# Designing an antibody Fv against Psb28

The target is the photosystem II assembly factor Psb28: MGAMAEIQFIRGINEEVVPDVRLTRARDGSSGQAMFYFDNPKIVQEGNLEVTGMYMVDEEGEIVTRDVNAKFINGQPVAIEATYTMRSPQEWDRFIRFMDRYAASHGLGFQKSENS

The starting binder is an antibody Fv: VH: QVQLQQSDAELVKPGASVKISCKASGYIYTGDEMHWAKQKPEQGLEWIGYIDLDDGDTKYNEKFKGKATLTADKSSSTAYMQLNSLTSEDSAVYFCKRLYKNHWGQGTTLTVSS VL: DIQMTQSPASLSVSVGETVTITCRASENINNFLAWYQQKQGKSPQLLVYAEPPRVDGVPSRFSGSGSGTQYSLKINSLQSEDFGSYYCQHLYYDPLTFGGGTRLEIK

Structure prediction before any mutation:
Amino acid sequence: MGAMAEIQFIRGINEEVVPDVRLTRARDGSSGQAMFYFDNPKIVQEGNLEVTGMYMVDEEGEIVTRDVNAKFINGQPVAIEATYTMRSPQEWDRFIRFMDRYAASHGLGFQKSENS
Amino acid sequence: QVQLQQSDAELVKPGASVKISCKASGYIYTGDEMHWAKQKPEQGLEWIGYIDLDDGDTKYNEKFKGKATLTADKSSSTAYMQLNSLTSEDSAVYFCKRLYKNHWGQGTTLTVSS
Amino acid sequence: DIQMTQSPASLSVSVGETVTITCRASENINNFLAWYQQKQGKSPQLLVYAEPPRVDGVPSRFSGSGSGTQYSLKINSLQSEDFGSYYCQHLYYDPLTFGGGTRLEIK
Repeated sequence: MGAMAEIQFIRGINEEVVPDVRLTRARDGSSGQAMFYFDNPKIVQEGNLEVTGMYMVDEEGEIVTRDVNAKFINGQPVAIEATYTMRSPQEWDRFIRFMDRYAASHGLGFQKSENS
Repeated sequence: QVQLQQSDAELVKPGASVKISCKASGYIYTGDEMHWAKQKPEQGLEWIGYIDLDDGDTKYNEKFKGKATLTADKSSSTAYMQLNSLTSEDSAVYFCKRLYKNHWGQGTTLTVSS
Repeated sequence: DIQMTQSPASLSVSVGETVTITCRASENINNFLAWYQQKQGKSPQLLVYAEPPRVDGVPSRFSGSGSGTQYSLKINSLQSEDFGSYYCQHLYYDPLTFGGGTRLEIK
């Protein structure tokens, strides 16, 4: 078990589907949000709908959000959306450190200038 | 490893335009904002504005509307600031800075001289 | 627009002294404030936020405090490498304005 960054819906079980992530600022400026979209994630494919949170785990520990919702088409779960709200600059920094590690661990296509 | 690399210093004549670049390293997030600041010699920092590196949305300090134009090329992870109708008041060091990573570029010195 | 009033504008002090630099915001910024250090000829660098930092690599002698509209940067036991300029910036809503800066000089 390396010091890799992972996302989990059940503690200890890595979600292998890489989400789309969007950062936004609240319109009146006081907070930021990271919105995650997991298209057909493994936990959905395996039929487990008892998801109560999302855990972002790296060498510094974990970041948790409980704002996690399944999306359904024709009564079938097809996606998970999660929202993590950052209410301080320190939370922004911590989240970005996680995301940089997560991107590196999963070989995302933006890595041309960073990895060595 | 350099996180933000700005273009080289410029020496230009009054009335000209200049385009300063800022290339980001690493992952570019959807909603990632590149901010710009101006610092005249022996003076403080002024916030110019930002551009969203994903969709190109911009916000300007009113003082710099008409003077600065921000653009970005997502495919090269590069933000640009064009300064128009240059005067000696535009002589300064210009910095780029990513909001969420809170890292600064090395600065680009602009000298406007006749 | 939020106005940031930073004081003092300059300060002449000796190594080993304790320094306090202040920023006042014209309205509540909910602790969304950063302090930067800038050495001559260099870019600014993040030092601390409004509250004690989790920023690796910044000496513990630097600490931020404050809330609402009043914020302070404290430098305990000043070192020779601490001389330079210091700026606050609010991170609340646009424009993200800076304080006027404080030049810290050796006495």

The site combines a strand carrying Arg22, Leu23 and Arg25, the loop that follows it, and a helical stretch from Pro89 to Ala103. Target residues have no prefix, while H: and L: mark the binder's heavy and light chains, each numbered sequentially. All structures and binding outcomes here are computed, and none has been measured. Each design is built from and compared with the baseline, the best design so far.

## Design 1

H:Gly31 only grazes Leu23, and L:Glu51 only grazes Gln90. Is there any binding penalty from H:G31F/L:E51D?

Yes, a large one is predicted, and the model finds no reliable pose. A glycine site may lack room for a phenyl ring, though the shorter acid could also contribute.

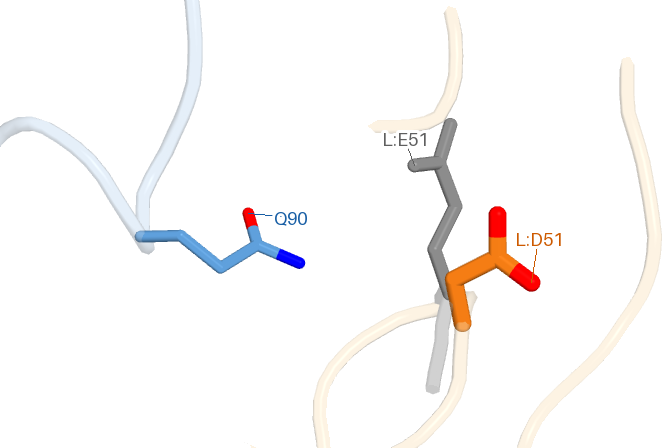
L:E51D beside Gln90, overlaid on the baseline pose, with the old side chain gray, the new one orange and target residues blue. Dashes in these pictures mark polar contacts in a single prediction; the text goes by what most predictions agree on, which may be fewer bonds.

## Design 2

H:Tyr29 packs against Leu23, Ile96 and Met99 and hydrogen-bonds to Asp100. H:Tyr100 lies against Leu23, Trp92 and Ile96 and hydrogen-bonds to the Thr24 backbone. Would H:Y29F/H:Y100F make a stronger or weaker binder?

Weaker, by prediction, with an uncertain pose. Both rings remain but lose their hydroxyls, so the loss of either hydrogen bond might be responsible.

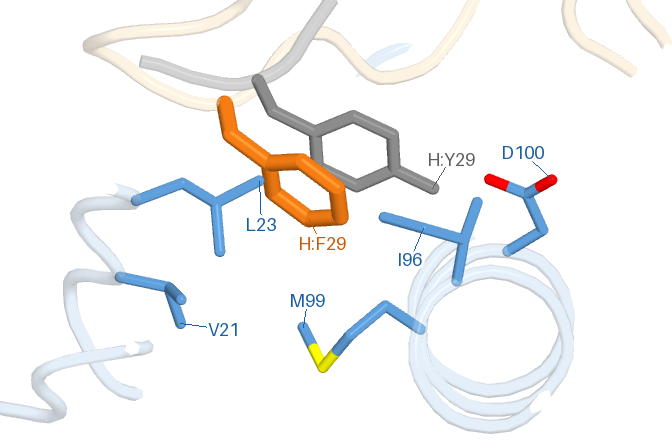
H:Y29F with Val21, Leu23, Ile96, Met99 and Asp100.

## Design 3

H:Asp54 forms a salt bridge with Arg22, while H:Tyr100 covers Leu23, Trp92 and Ile96. Could H:D54P/H:Y100E boost affinity?

No, predicted binding falls sharply, and no dependable pose emerges. Proline cannot keep the salt bridge, and glutamate would bring a charge to a largely nonpolar patch. Either could be costly.

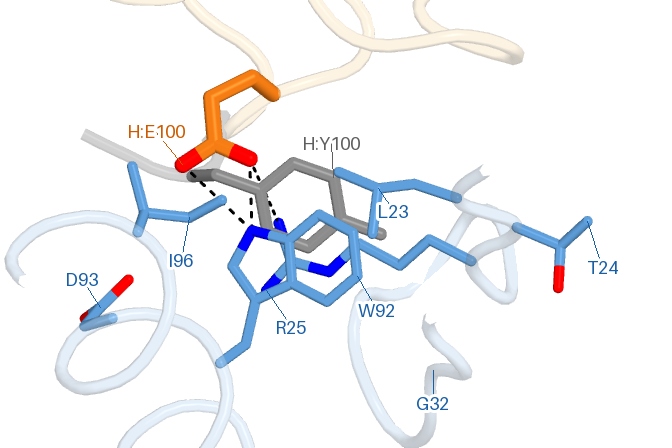
H:Y100E with Leu23, Thr24, Arg25, Trp92 and Ile96.

## Design 4

H:Tyr27 rests on Ala103 and Leu108, and H:Tyr29 reaches Leu23, Ile96, Met99 and Asp100. Is H:Y27L/H:Y29F an upgrade?

No, it is a predicted downgrade, with the pose in doubt. H:Y29F has now appeared in two weaker designs, but never alone, and leucine may also cover less of the surface that H:Tyr27 did.

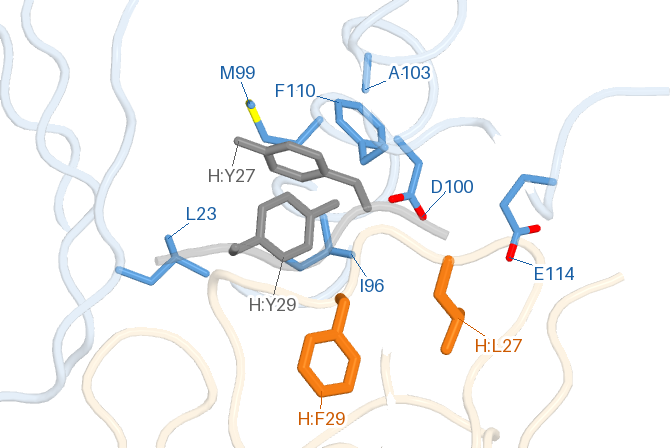
H:Y27L/H:Y29F overlaid on the baseline pose, near Leu23, Met99, Asp100 and Ala103.

## Design 5

H:Asn102 has no stable contact with the target. L:Phe32 packs against Ser30, Arg87, Ser88, Pro89 and Trp92. Does H:N102P/L:F32W carry a binding penalty?

None; it brings a large predicted bonus, and both substitutions enter the baseline. L:Trp32 keeps the contacts from Arg87 to Trp92 but leaves Ser30, and H:Tyr100 leaves Leu23. H:Pro102 still makes no steady contact. The broader indole may fit the start of the helix better, or proline may stiffen CDR-H3, but their effects cannot be separated.

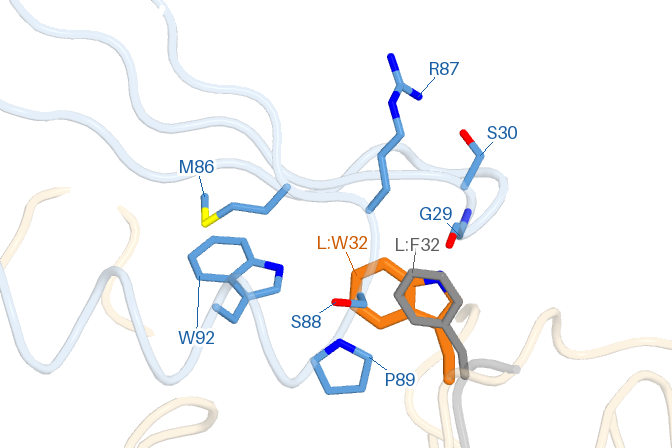
L:F32W with Ser30, Arg87, Ser88, Pro89 and Trp92.

## Design 6

H:Gly26 brushes Gly109 and Gln111. H:Tyr29 now packs against Leu23 and Met99 and hydrogen-bonds to Asp100, including its backbone. Would you call H:G26W/H:Y29L a stronger or weaker binder?

Stronger in the model, and it becomes the baseline. H:Leu29 keeps the nonpolar packing without the hydrogen bonds, and H:Trp26 just grazes Asp100. H:Arg98 gains a salt bridge to Asp100, and H:Lys101 gains contact with Arg97. The new charge pair may make up for the missing hydroxyl.

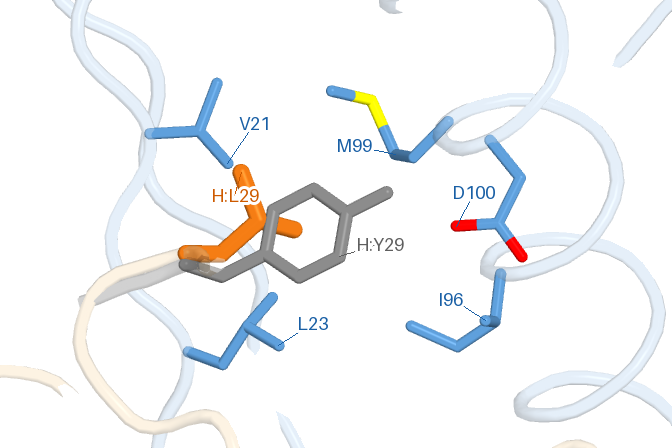
H:Y29L with Val21, Leu23, Ile96, Met99 and Asp100.

## Design 7

H:Leu29 sits against Leu23 and Met99, and H:Tyr100 now against Arg25 and Trp92. Could H:L29P/H:Y100W raise affinity?

No, it is expected to reduce binding greatly. H:Pro29 keeps Leu23 but loses Met99, while H:Trp100 adds Pro89 and H:Asp54 gains a salt bridge to Arg22. The contacts do little to explain such a drop. Proline may distort CDR-H1, or the indole may fit awkwardly.

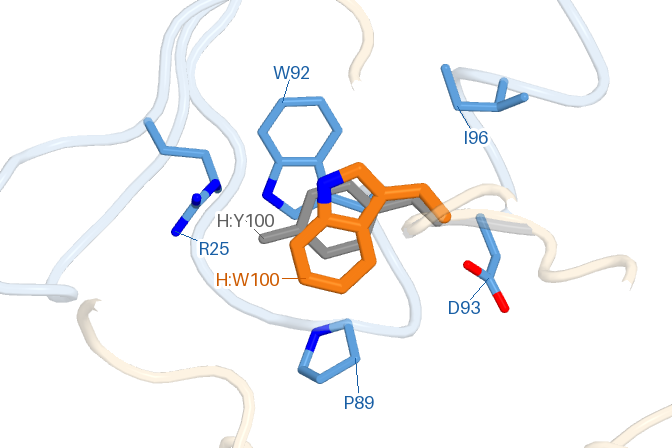
H:Y100W with Arg25, Pro89, Trp92, Asp93 and Ile96.

## Design 8

H:Leu29 touches Leu23 and Met99, H:Arg98 pairs with Asp100, and L:Tyr92 lies on Gly29. Is H:L29Y/H:R98Y/L:Y92S an upgrade?

No, it is a steep computed downgrade, and the pose shifts. H:Tyr29 meets Val21, Leu23 and Ile96, H:Tyr98 has no steady partner, and L:Ser92 only skims the target. H:Tyr27 comes away from Ala103 and Leu108. Losing the salt bridge and the ring over Gly29 plausibly loosens the fit.

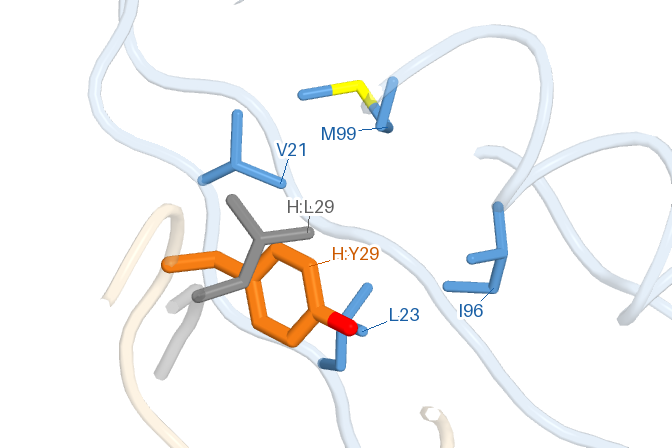
H:L29Y with Val21, Leu23, Ile96 and Met99.

## Design 9

H:Tyr50 grazes Arg25, and L:Tyr92 covers Gly29. L:Tyr49, a framework residue, packs along Pro89, Gln90 and Asp93 and hydrogen-bonds to Asp93. Is there any binding penalty from H:Y50F/L:Y49S/L:Y92D?

Yes, a heavy predicted penalty, with no trustworthy pose. Serine is probably too short to replace L:Tyr49 on the helix, and L:Asp92 would put an acid near Asp28.

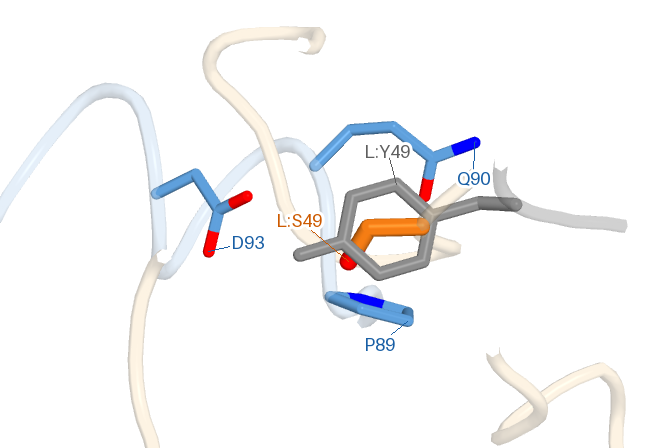
L:Y49S overlaid on the baseline pose, beside Pro89, Gln90 and Asp93.

## Design 10

H:Thr30 packs against Arg22 and shares a backbone hydrogen bond with Leu23. L:Tyr93 rests on Asp28. Would H:T30P/L:Y93S bind more strongly or more weakly?

Neither; predicted binding is comparable, and the baseline stays. H:Pro30 keeps both interactions, presumably bonding through its carbonyl, since proline has no backbone NH. L:Ser93 merely brushes Arg27. H:Leu29 gains Val21 and L:Trp32 gains Gly29, but L:Asp56 nears the like-charged Glu60, so gains and losses may cancel.

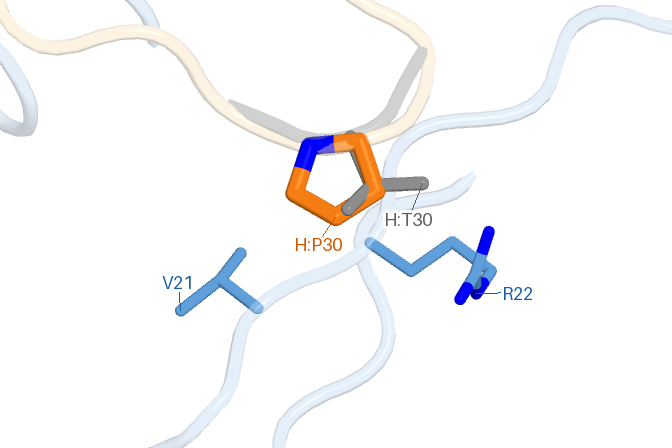
H:T30P with Val21 and Arg22.

## Design 11

H:Thr30 holds Arg22 and the Leu23 backbone, H:Tyr50 skims Arg25, and L:Tyr92 sits on Gly29. Could H:T30I/H:Y50F/L:Y92I boost affinity?

No, modelled binding weakens. All three new residues keep their predecessors' contacts, which leaves the decline unexplained. Each substitution removes a hydroxyl, and isoleucine may lie less well on Gly29 than a flat ring does.

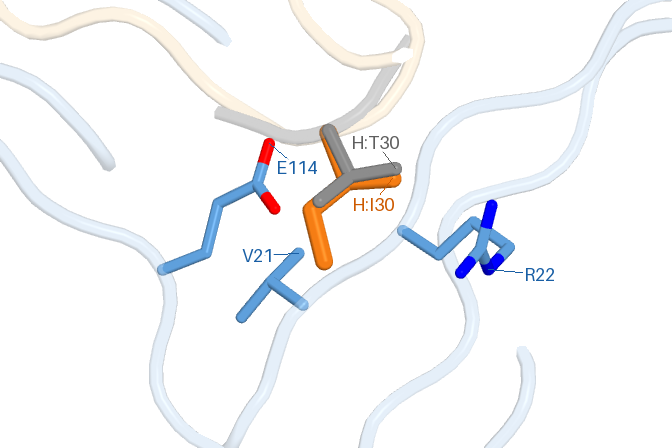
H:T30I with Val21, Arg22 and Glu114.

## Design 12

L:Leu33 and L:Leu96 lightly touch Pro89 and Arg25, respectively, while L:Tyr49 spans Pro89, Gln90 and Asp93. Is L:L33S/L:Y49N/L:L96W an upgrade?

No, it is a major predicted downgrade, without a credible pose. Asparagine can hydrogen-bond but lacks tyrosine's reach and flat face. Replacing the leucines might also disturb the antibody's own packing.

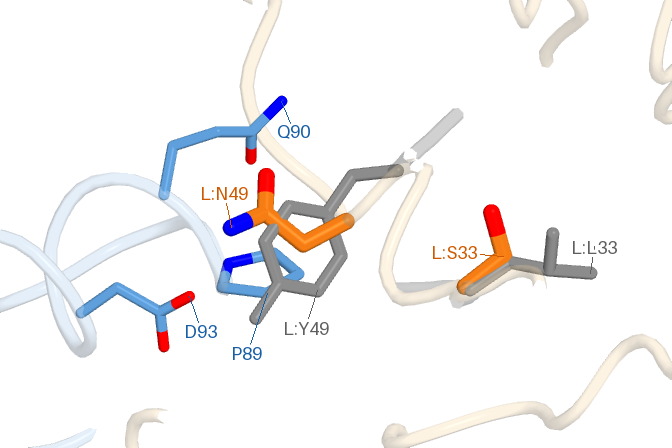
L:L33S/L:Y49N overlaid on the baseline pose, near Pro89, Gln90 and Asp93.

## Design 13

H:Tyr100 packs against Arg25 and Trp92, and L:Asn31 grazes Pro89. Does H:Y100R/L:N31K carry a binding penalty?

Yes, the computed penalty is severe, and the pose is unresolved. Arginine would replace an aromatic ring with a positive charge beside Arg25, a likely source of repulsion, though the lysine may share the blame.

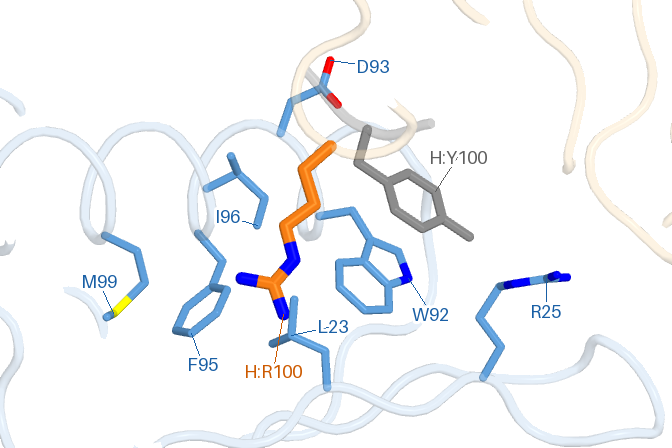
H:Y100R overlaid on the baseline pose, among Leu23, Arg25, Trp92 and Ile96.

## Design 14

H:Arg98 pairs with Asp100, L:Tyr93 lies on Asp28, and L:Leu96 brushes Arg25. Would H:R98N/L:Y93L/L:L96M give a stronger or weaker binder?

Much weaker, by prediction. The light-chain replacements keep their contacts, but H:Asn98 has no steady partner. CDR-H1 also rearranges, gaining Val21 and Leu108 contacts as H:Leu29 leaves Leu23 and H:Thr30 stops packing on Arg22. As in design 8, the missing salt bridge is a plausible cause.

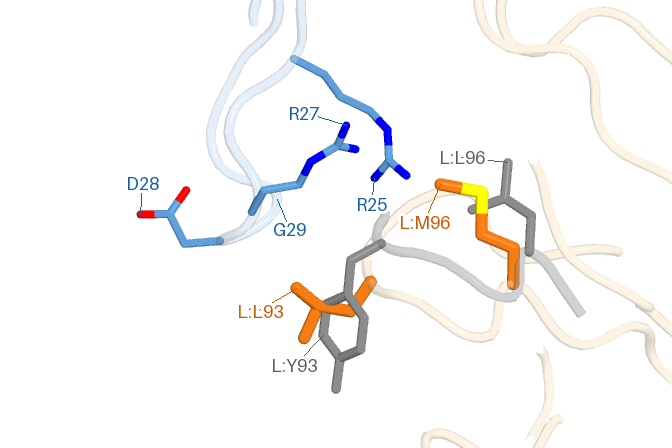
L:Y93L/L:L96M with Arg25, Arg27, Asp28 and Gly29.

## Design 15

H:Lys101 packs against Ile96 and Arg97, forms a salt bridge with Asp100, and hydrogen-bonds through its backbone to Asp93. L:Trp32 covers Arg87, Ser88, Pro89 and Trp92. Could H:K101Y/L:W32Y raise affinity?

No, it is predicted to cut binding sharply, and no convincing pose is found. A rigid ring at H:101 may crowd the helix, and tyrosine at L:32 offers less surface than tryptophan.

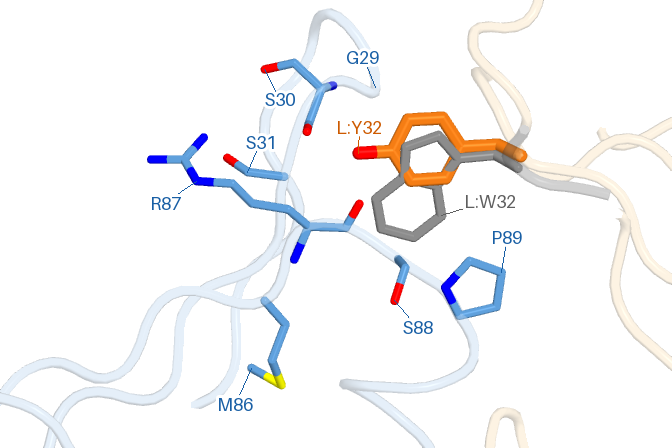
L:W32Y overlaid on the baseline pose, near Gly29, Arg87, Ser88 and Pro89.

## Design 16

H:Thr30 engages Arg22 and Leu23, and H:Lys101 contacts Asp93, Ile96, Arg97 and Asp100. The backbone of L:Pro52 hydrogen-bonds to Gln90. Is H:T30P/H:K101T/L:P52G an upgrade?

Yes, a predicted upgrade, and all three substitutions join the baseline. H:Pro30 preserves its contacts, H:Thr101 keeps only Ile96, and L:Gly52 just grazes Gln90. H:Leu29 trades Met99 for Val21, H:Tyr100 gains Pro89, and L:Pro53 leaves Gln90.

The lysine's salt bridge appears dispensable, perhaps because H:Arg98 already pairs with Asp100. Smaller side chains may let the loops settle better, but no single substitution can take the credit.

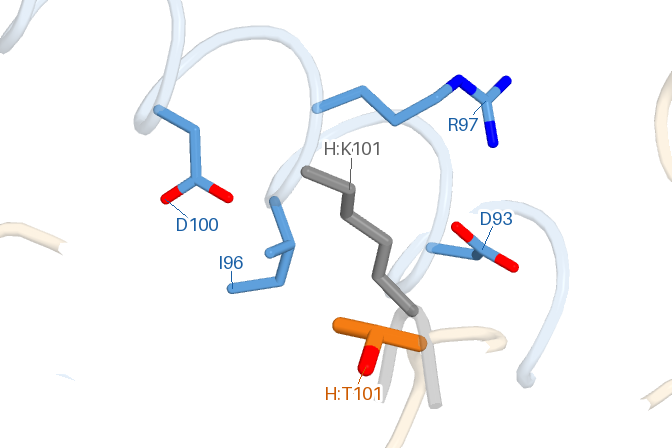
H:K101T with Asp93, Ile96, Arg97 and Asp100.

## Design 17

L:Asn31 skims Pro89, and L:Tyr49 still lies along Pro89, Gln90 and Asp93, hydrogen-bonding to Asp93. Is there any binding penalty from L:N31P/L:Y49R?

Yes, a large one is expected, and the pose is unreliable. Arginine could in principle pair with Asp93, but probably cannot reproduce the ring's packing. Proline may also bend CDR-L1 next to L:Trp32.

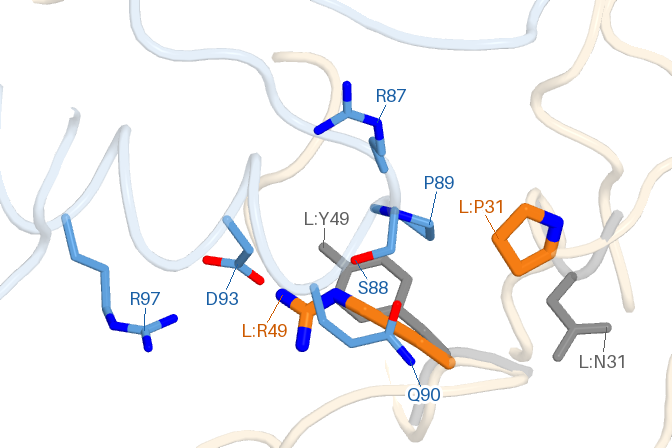
L:N31P/L:Y49R overlaid on the baseline pose, near Pro89, Gln90, Asp93 and Arg97.

## What does Psb28 want from a binder?

Design 16 is the best overall, with a confidently modelled interface and far stronger predicted binding than the start. It carries H:G26W/H:Y29L/H:T30P/H:K101T/H:N102P and L:F32W/L:P52G.

Its sequence is: VH: QVQLQQSDAELVKPGASVKISCKASWYILPGDEMHWAKQKPEQGLEWIGYIDLDDGDTKYNEKFKGKATLTADKSSSTAYMQLNSLTSEDSAVYFCKRLYTPHWGQGTTLTVSS VL: DIQMTQSPASLSVSVGETVTITCRASENINNWLAWYQQKQGKSPQLLVYAEGPRVDGVPSRFSGSGSGTQYSLKINSLQSEDFGSYYCQHLYYDPLTFGGGTRLEIK

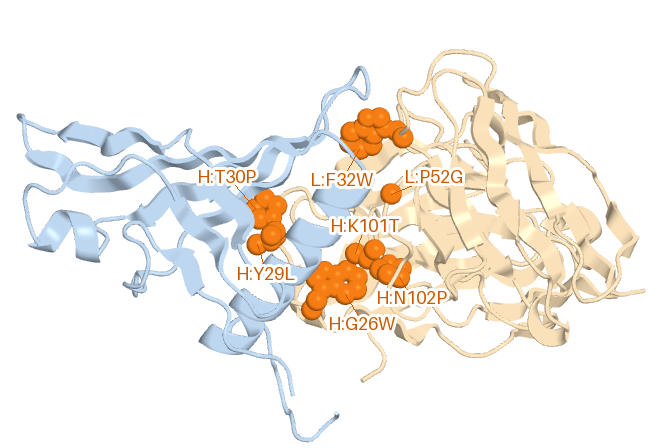
The final complex, with the target pale blue, the binder pale orange and side chains that differ from the start as orange spheres.

The predictions favor aromatic rings around the start of the helix: L:Trp32 against Arg87, Ser88 and Pro89, L:Tyr49 along Pro89, Gln90 and Asp93, and H:Tyr100 among Arg25, Pro89 and Trp92. Nearby, L:Tyr92 covers Gly29 and hydrogen-bonds to the Asp28 backbone, while H:Tyr27 covers Ala103 and Leu108.

On the strand, they favor nonpolar H:Leu29 against Val21 and Leu23, with proline or threonine at H:30 keeping the backbone bond to Leu23. Compact H:Thr101 suffices against Ile96. Complementary charges complete the interface, with H:Glu33 and L:Asp94 pairing with Arg25, and H:Arg98 with Asp100.

The predictions argue against charge at H:100, replacing L:Tyr49 or L:Tyr92, and giving up H:Arg98. Since every design changes several residues at once, these preferences remain inferences from combinations.